Biochemist: We start with a nanobody modelled against the ribosomal silencing factor RsfS from Actinomycetota.

Target: MPASTKSRHLAQLAAEAALDKLATDVTLIDVSSRFPLADMFVIASAANHRQVKAVCEGIEKALSAEGVKPLNREGQSDSHWILLDYEEIVVHVQLAEDRDYYSIERLWKDCPIEVVNG

Starting binder: QVQLQESGGGLVQPGGSLRLSCAASGFTLEDAHMSWVRQAPEKGLEWVSTIRSKSGSTYYKDSVKGRFTVSRDNAKNTLYLQMNSLKPEDAAQYYCARLRISRITETDLGIDLRGQGTQVTVSS

Predicted starting complex, target first:
């Protein structure tokens, strides 16, 4: 079953907020048919860990404006990634230099994937 | 020490029922996303059912909807899978698994802990 309208809306808002903070390779994956804990993944890359933090803060602000707060936040502030768990969507923001990370798309290649260009 | 131990597998005829149990130790089961996954010979690991931490919302693979029911008993720290109307294609090693969403970038299904499994055989 495809992701709900609400999940797609939240994922699109997160992607737009990431682009506003100059994230790259912003990608939406509809995982609803295969992953039980979320409908959508939102994947974004940033140039450095300061920007990783800024992208995540931008996303949190945009979703908070819709009354949505994360259930959980994982990752290290000085590390290679931050994950925001919003239940219906999962946001993963990573350093662009971690190019091995292209394996996310391969792990989920059987799911609909949409690249969001800024 | 953190462990999951599955039990309740066995041999059943098509149309029969089994109830699998999974005893968790070293962590509180209600605080974790818990799944049943299965693996048939020469096949990959297949997701079957999930119960979400706290809320207890349940999710099922389409092919088992209406036949399988996942549940937990928080007082016993035990996860269950009630399997009804079993089919030959349900035969597999069944595993109880804890999911961590942060592992979705490193592993299929996000599994961070699983037991040794229990075998379900459906005679055909």
């Amino acid at each position: 079953m495809p992701a709900s309208t609400k999940s797609r809306h939240l994922a699109q808002l997160a992607a737009e907020a990431a682009l506003d903070k100059l994230a790259t390779d912003v990608t939406l994956i509809d995982v609803s048919s295969r992953f039980p804990l979320a409908d959508m993944f939102v994947i974004a890359s940033a140039a450095n860990h300061r920007q990783v933090k800024a992208v995540c803060e931008g996303i949190e602000k945009a979703l908070s404006a819709e009354g949505v707060k994360p259930l959980n936040r994982e990752g290290q502030s000085d590390s290679h990634w931050i994950l925001l768990d919003y239940e219906e969507i999962v946001v993963h923001v990573q350093l662009a230099e971690d190019r091995d990370y292209y394996s996310i798309e391969r792990l989920w290649k059987d799911c609909p994937i949409e690249v969001v260009n800024g | 020490q953190v462990q999951l131990q599955e039990s309740g597998g066995g041999l059943v005829q098509p149309g029969g029922s089994l109830r699998l149990s999974c005893a968790a130790s070293g962590f509180t089961l209600e605080d974790a996303h818990m799944s049943w996954v299965r693996q048939a010979p020469e096949k990959g690991l297949e997701w079957v059912s999930t119960i979400r931490s706290k809320s207890g919302s349940t999710y099922y693979k389409d092919s088992v909807k209406g036949r399988f029911t996942v549940s937990r008993d928080n007082a016993k720290n035990t996860l269950y899978l009630q399997m009804n109307s079993l089919k030959p294609e349900d035969a597999a090693q069944y595993y109880c698994a804890r999911l961590r969403i942060s592992r979705i970038t490193e592993t299929d299904l996000g599994i961070d802990l699983r037991g040794q499994g229990t075998q379900v055989t459906v005679s055909s």

How does it sit?

Structural biologist: The structures and binding outcomes here are all computer predictions, not measurements. Numbering runs sequentially along each chain, without an antibody scheme. Binder H33, T50, R52, L99 and I101 surround L37 in a target loop, while binder W47 and Y59 rest against target P36. CDR3 also reaches the target's strands.

Biochemist: What does S102→H in CDR3 do?

Structural biologist: It is predicted to diminish binding. The serine hydrogen-bonds to target E74 and lies against target W81. Histidine may be too bulky there, but the variant has no reliable pose to confirm that.

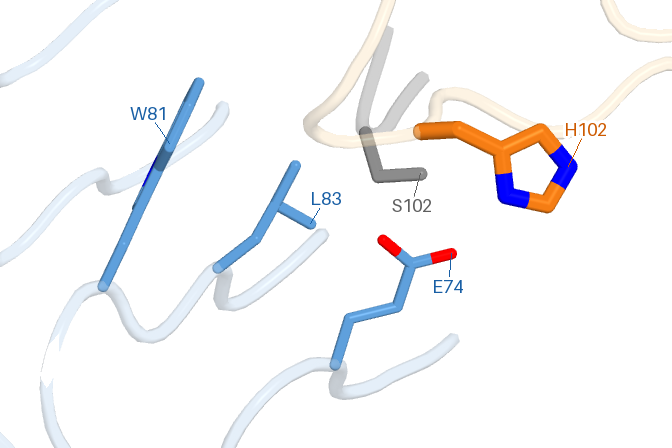
S102→H, with the old side chain gray, the new one orange and target E74, W81 and L83 blue. Dashes in these pictures mark polar contacts in a single prediction; the text goes by what most predictions agree on, which may be fewer bonds.

Biochemist: And I101→R with S102→G?

Structural biologist: This variant is predicted to bind more weakly than the start. Binder I101 nestles among target L37, L83, D85 and V90, a mostly hydrophobic patch that may disfavor arginine. Glycine also removes the serine's hydroxyl. The pose is uncertain, and either substitution could be responsible.

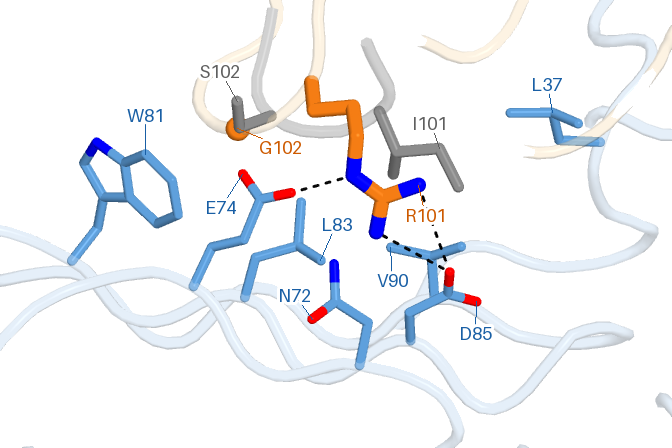
I101→R and S102→G, with target L37, E74, W81, L83 and V90.

Biochemist: What about R52→F in CDR2?

Structural biologist: It is predicted to diminish binding. The arginine hydrogen-bonds to the backbone of target L37 and forms a salt bridge with target E87. Phenylalanine can do neither, a likely explanation, although its placement is unclear.

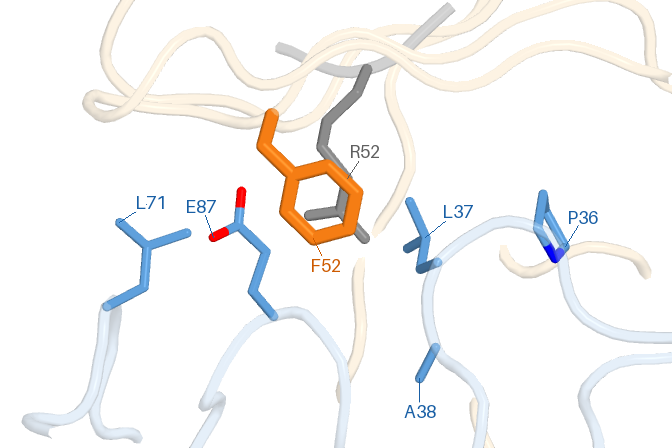
R52→F, with target P36, L37, A38 and E87.

Biochemist: How does R100→K with I101→Y fare?

Structural biologist: This CDR3 variant is predicted to bind more weakly. Binder R100 only grazes target E74, and lysine keeps its charge, so I suspect tyrosine fits the isoleucine's site poorly. Without a dependable pose or separate variants, that remains a guess.

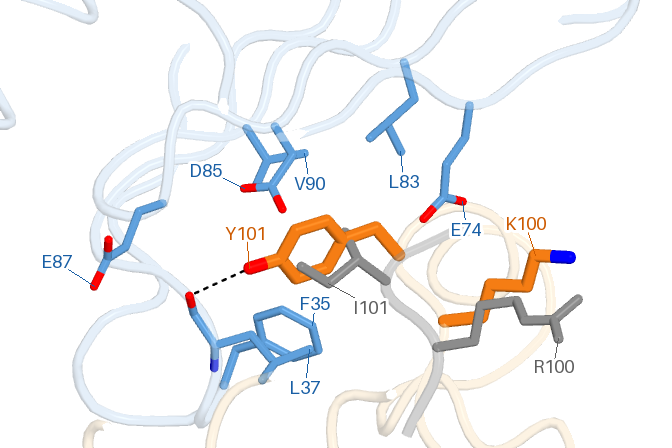
R100→K and I101→Y, with target L37, E74, L83 and V90.

Biochemist: Suppose we combine K54→R in CDR2 with T105→I in CDR3?

Structural biologist: Together they are predicted to boost binding, giving the best design so far. The lysine has no steady partner, whereas arginine lies against target L71. The threonine merely brushes target L107, whereas isoleucine meets target F41, H92 and I104, plausibly burying more nonpolar surface. Binder R52 and R100 also gain salt bridges to target D39 and E74, respectively, though R52 loses its bond to the target's L37 backbone. Both substitutions carry forward, with their shares unknown.

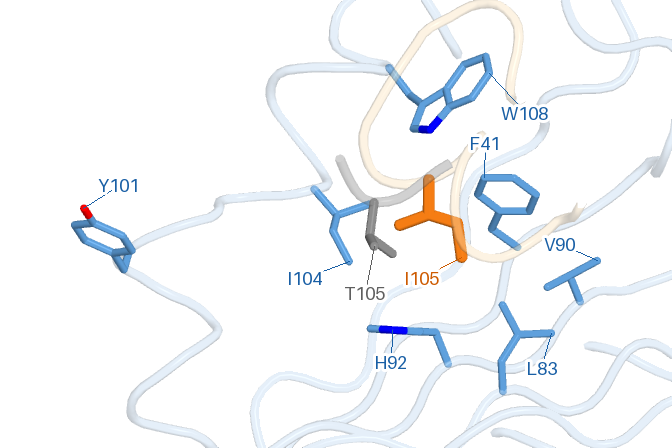
T105→I, with target F41, H92, I104 and W108.

Biochemist: On that background, what does R52→Q do?

Structural biologist: It is predicted to diminish binding sharply. Here the arginine bonds to the backbone of target P36 and pairs with target D39. No trustworthy pose emerges, but the shorter, neutral glutamine cannot supply that salt bridge.

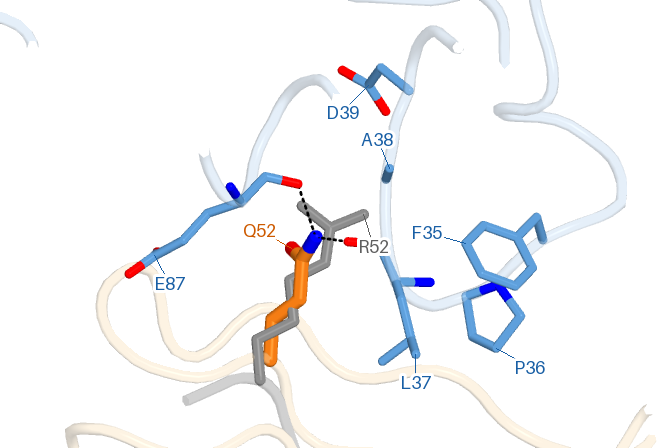
R52→Q, with target P36, L37, A38, D39 and E87.

Biochemist: And E30→S in CDR1?

Structural biologist: The variant is predicted to bind more tightly and becomes the best design so far. Neither side chain steadily touches the target. Elsewhere, binder S53 gains a backbone hydrogen bond to target E87, and binder I105 leaves target I104. The contacts offer no clear explanation.

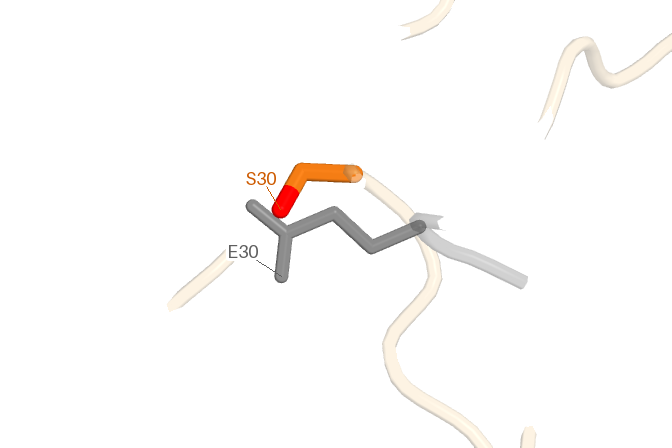
E30→S, with no target residue close enough to draw.

Biochemist: What happens with D31→Y in CDR1 plus R52→G?

Structural biologist: That variant is predicted to bind far more weakly. Binder D31 only skims target L71, but R52 engages target D39 and the backbone of target P36 and A38. Losing that network is the likelier cause, although the substitutions come together and the new pose is unresolved.

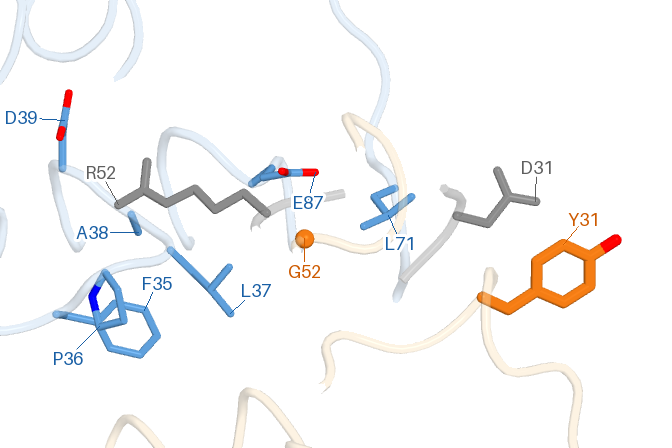
D31→Y and R52→G, with target P36, A38, D39 and L71.

Biochemist: What about I101→E alone?

Structural biologist: It is predicted to diminish binding greatly. Glutamate would bring a negative charge among target L37, L83 and V90, next to the target's acidic D85. Charge burial and repulsion are plausible penalties, though the variant cannot be placed reliably.

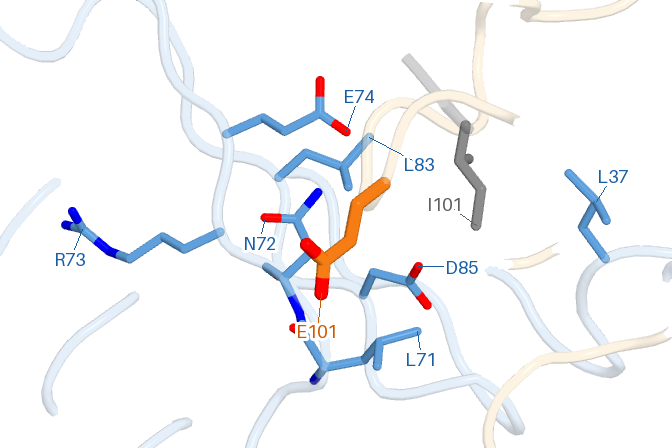
I101→E laid onto the earlier design's pose, with target L37, E74, L83 and D85.

Biochemist: And S53→Y in CDR2 with I105→K?

Structural biologist: This pair is predicted to diminish binding. Tyrosine keeps the serine's contact with target L71 but loses its backbone hydrogen bond to target E87. Binder I105 has no steady partner here, and lysine only brushes target Y102, S103 and L107. Binder H33 and R54 lose contacts too, suggesting that nearby packing is disturbed.

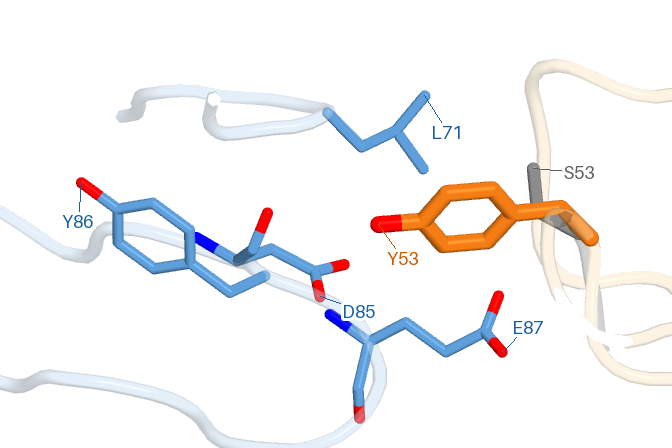
S53→Y, with target L71, D85, Y86 and E87.

Biochemist: How about L99→G in CDR3?

Structural biologist: It is predicted to boost binding and joins the best design so far. Glycine gives up most of the leucine's contact with target L37, but binder I101 gains target F35 and binder R103 gains target W81, while some other contacts lapse. The loop may settle differently with glycine.

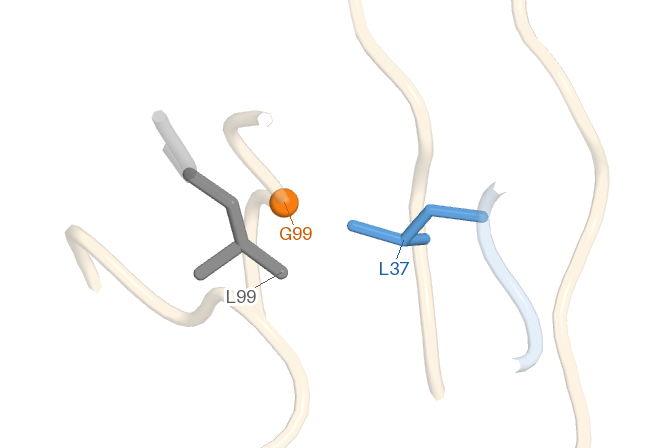
L99→G, with target L37.

Biochemist: What of S53→G with R100→N?

Structural biologist: The variant is predicted to bind much more weakly. The serine's hydrogen bond to target E87 and the arginine's salt bridge to target E74 both give way to glancing contacts. Loosening the hold on these acidic residues probably hurts, but the effects cannot be separated.

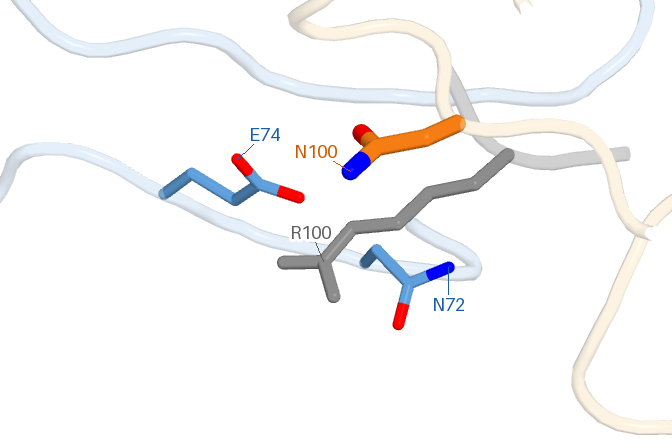
R100→N, with target N72 and E74.

Biochemist: And S55→R and Y59→V in CDR2, with T107→W in CDR3?

Structural biologist: Together they are predicted to diminish binding. Arginine trades the serine's hydrogen bonds to target E87 for a salt bridge, but approaches the like-charged target K6. Valine loses the tyrosine's contact with target M1, and tryptophan loses the threonine's with target L107. Binder R54 also sheds hydrogen bonds, so the new bridge apparently cannot cover the losses.

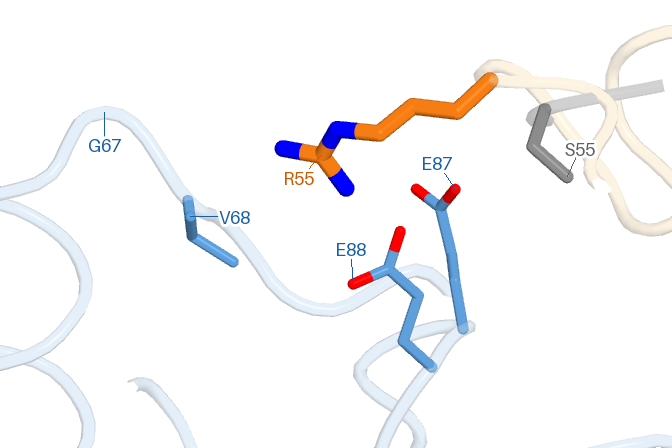
S55→R, with target G67, V68, E87 and E88.

Biochemist: What do S53→T and R54→N do?

Structural biologist: They are predicted to diminish binding substantially. Threonine rests on target L71 without the serine's bond to target E87. Asparagine does bond to that glutamate, but lacks the arginine's contacts with target L71 and the backbone of target K69 and Y86. Its shorter reach may contribute.

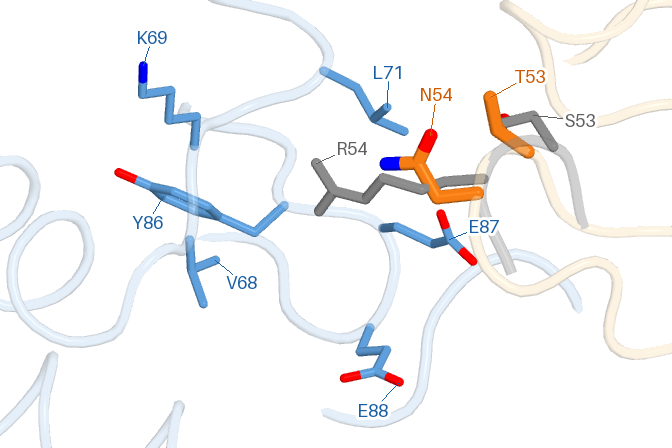
S53→T and R54→N, with target K69, L71, Y86 and E87.

Biochemist: And Y59→W by itself?

Structural biologist: This variant is predicted to bind more weakly. Tyrosine lies against target M1, whereas tryptophan scarcely reaches target P36 and D39. The larger ring seems to find no snug replacement site.

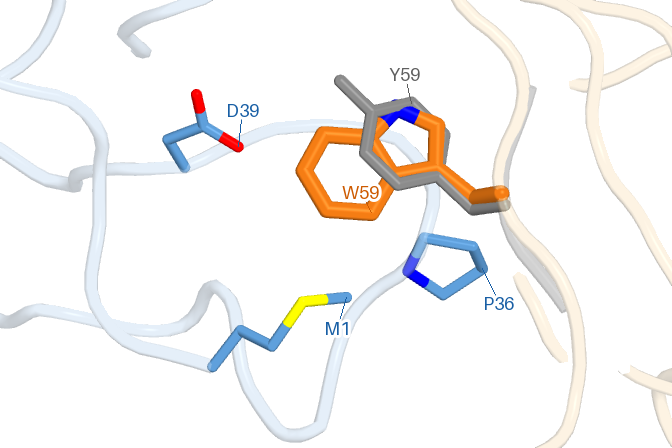
Y59→W, with target M1, P36 and D39.

Biochemist: What about S53→P, with G99→L and R103→N in CDR3?

Structural biologist: The combination is predicted to bind more tightly and becomes the best design so far. Proline replaces the serine's hydrogen bond with packing against target L71 and E87, perhaps also steadying CDR2. Leucine regains target L37. Asparagine gives up the arginine's contacts with target E74, W81 and L83, including a salt bridge. The added packing may outweigh that loss, but no single substitution can take the credit.

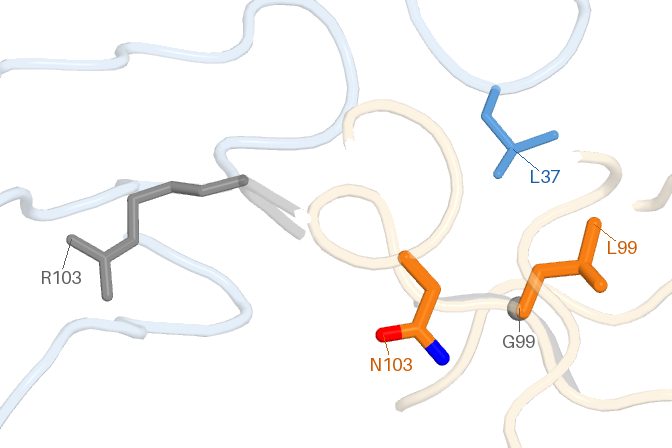
R103→N and G99→L, with the old binder laid onto the new pose and target L37 drawn.

Biochemist: And L29→I in CDR1 with I101→G and I105→T?

Structural biologist: That variant is predicted to bind far more weakly. Binder position 29 has no steady contact either way. Glycine removes the side chain lying against target F35, L37 and V90, while threonine exchanges packing on target I104 for faint contact with target L107 and W108. Lost hydrophobic contact at either site could explain it.

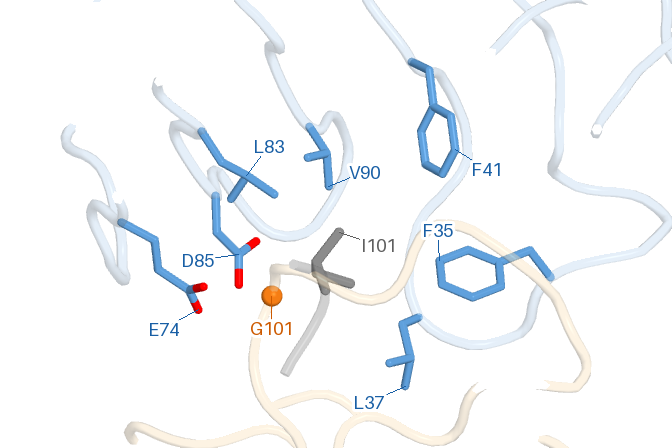
I101→G, with target F35, L37, L83 and V90.

Biochemist: Which design comes out best overall?

Structural biologist: The one carrying E30→S, S53→P, K54→R, R103→N and T105→I, with leucine back at 99. It is predicted to bind far more tightly than the start, with moderate confidence in the modelled interface.

Final binder: QVQLQESGGGLVQPGGSLRLSCAASGFTLSDAHMSWVRQAPEKGLEWVSTIRPRSGSTYYKDSVKGRFTVSRDNAKNTLYLQMNSLKPEDAAQYYCARLRISNIIETDLGIDLRGQGTQVTVSS

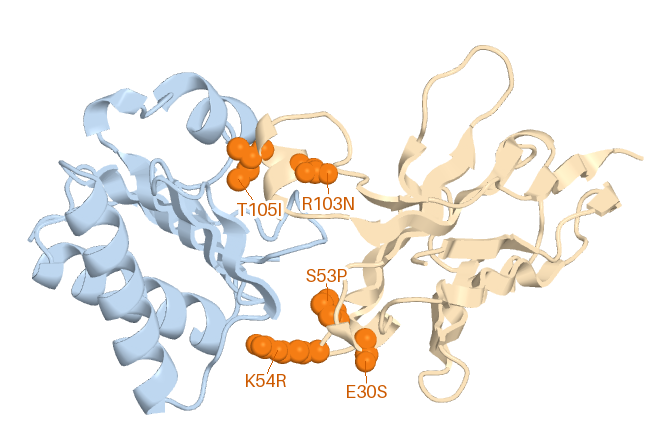
The final complex, with the target pale blue, the binder pale orange and side chains that differ from the start as orange spheres.

Biochemist: So what does this target want from a binder?

Structural biologist: The predictions favor hydrophobic packing around target F35, P36, L37 and V90, bordered by partners for acidic side chains and exposed backbone. The clearest preferences are isoleucine at binder 101 for the nonpolar patch and arginine at binder 52 for target D39 and the neighboring backbone. Binder H33, W47, T50, Y59 and L99 complete that grip, although leucine at 99 is not essential.

Combined substitutions more tentatively favor binder P53, R54 and S55 around target L71 and E87, arginine at binder 100 for target E74, and isoleucine at binder 105 against the target helix at I104.

The predictions argue against charge or glycine at binder 101, replacing arginine at 52, histidine at 102 and tryptophan at 59. A salt bridge alone is no guarantee of tighter predicted binding, so weigh it against the packing and hydrogen bonds it displaces.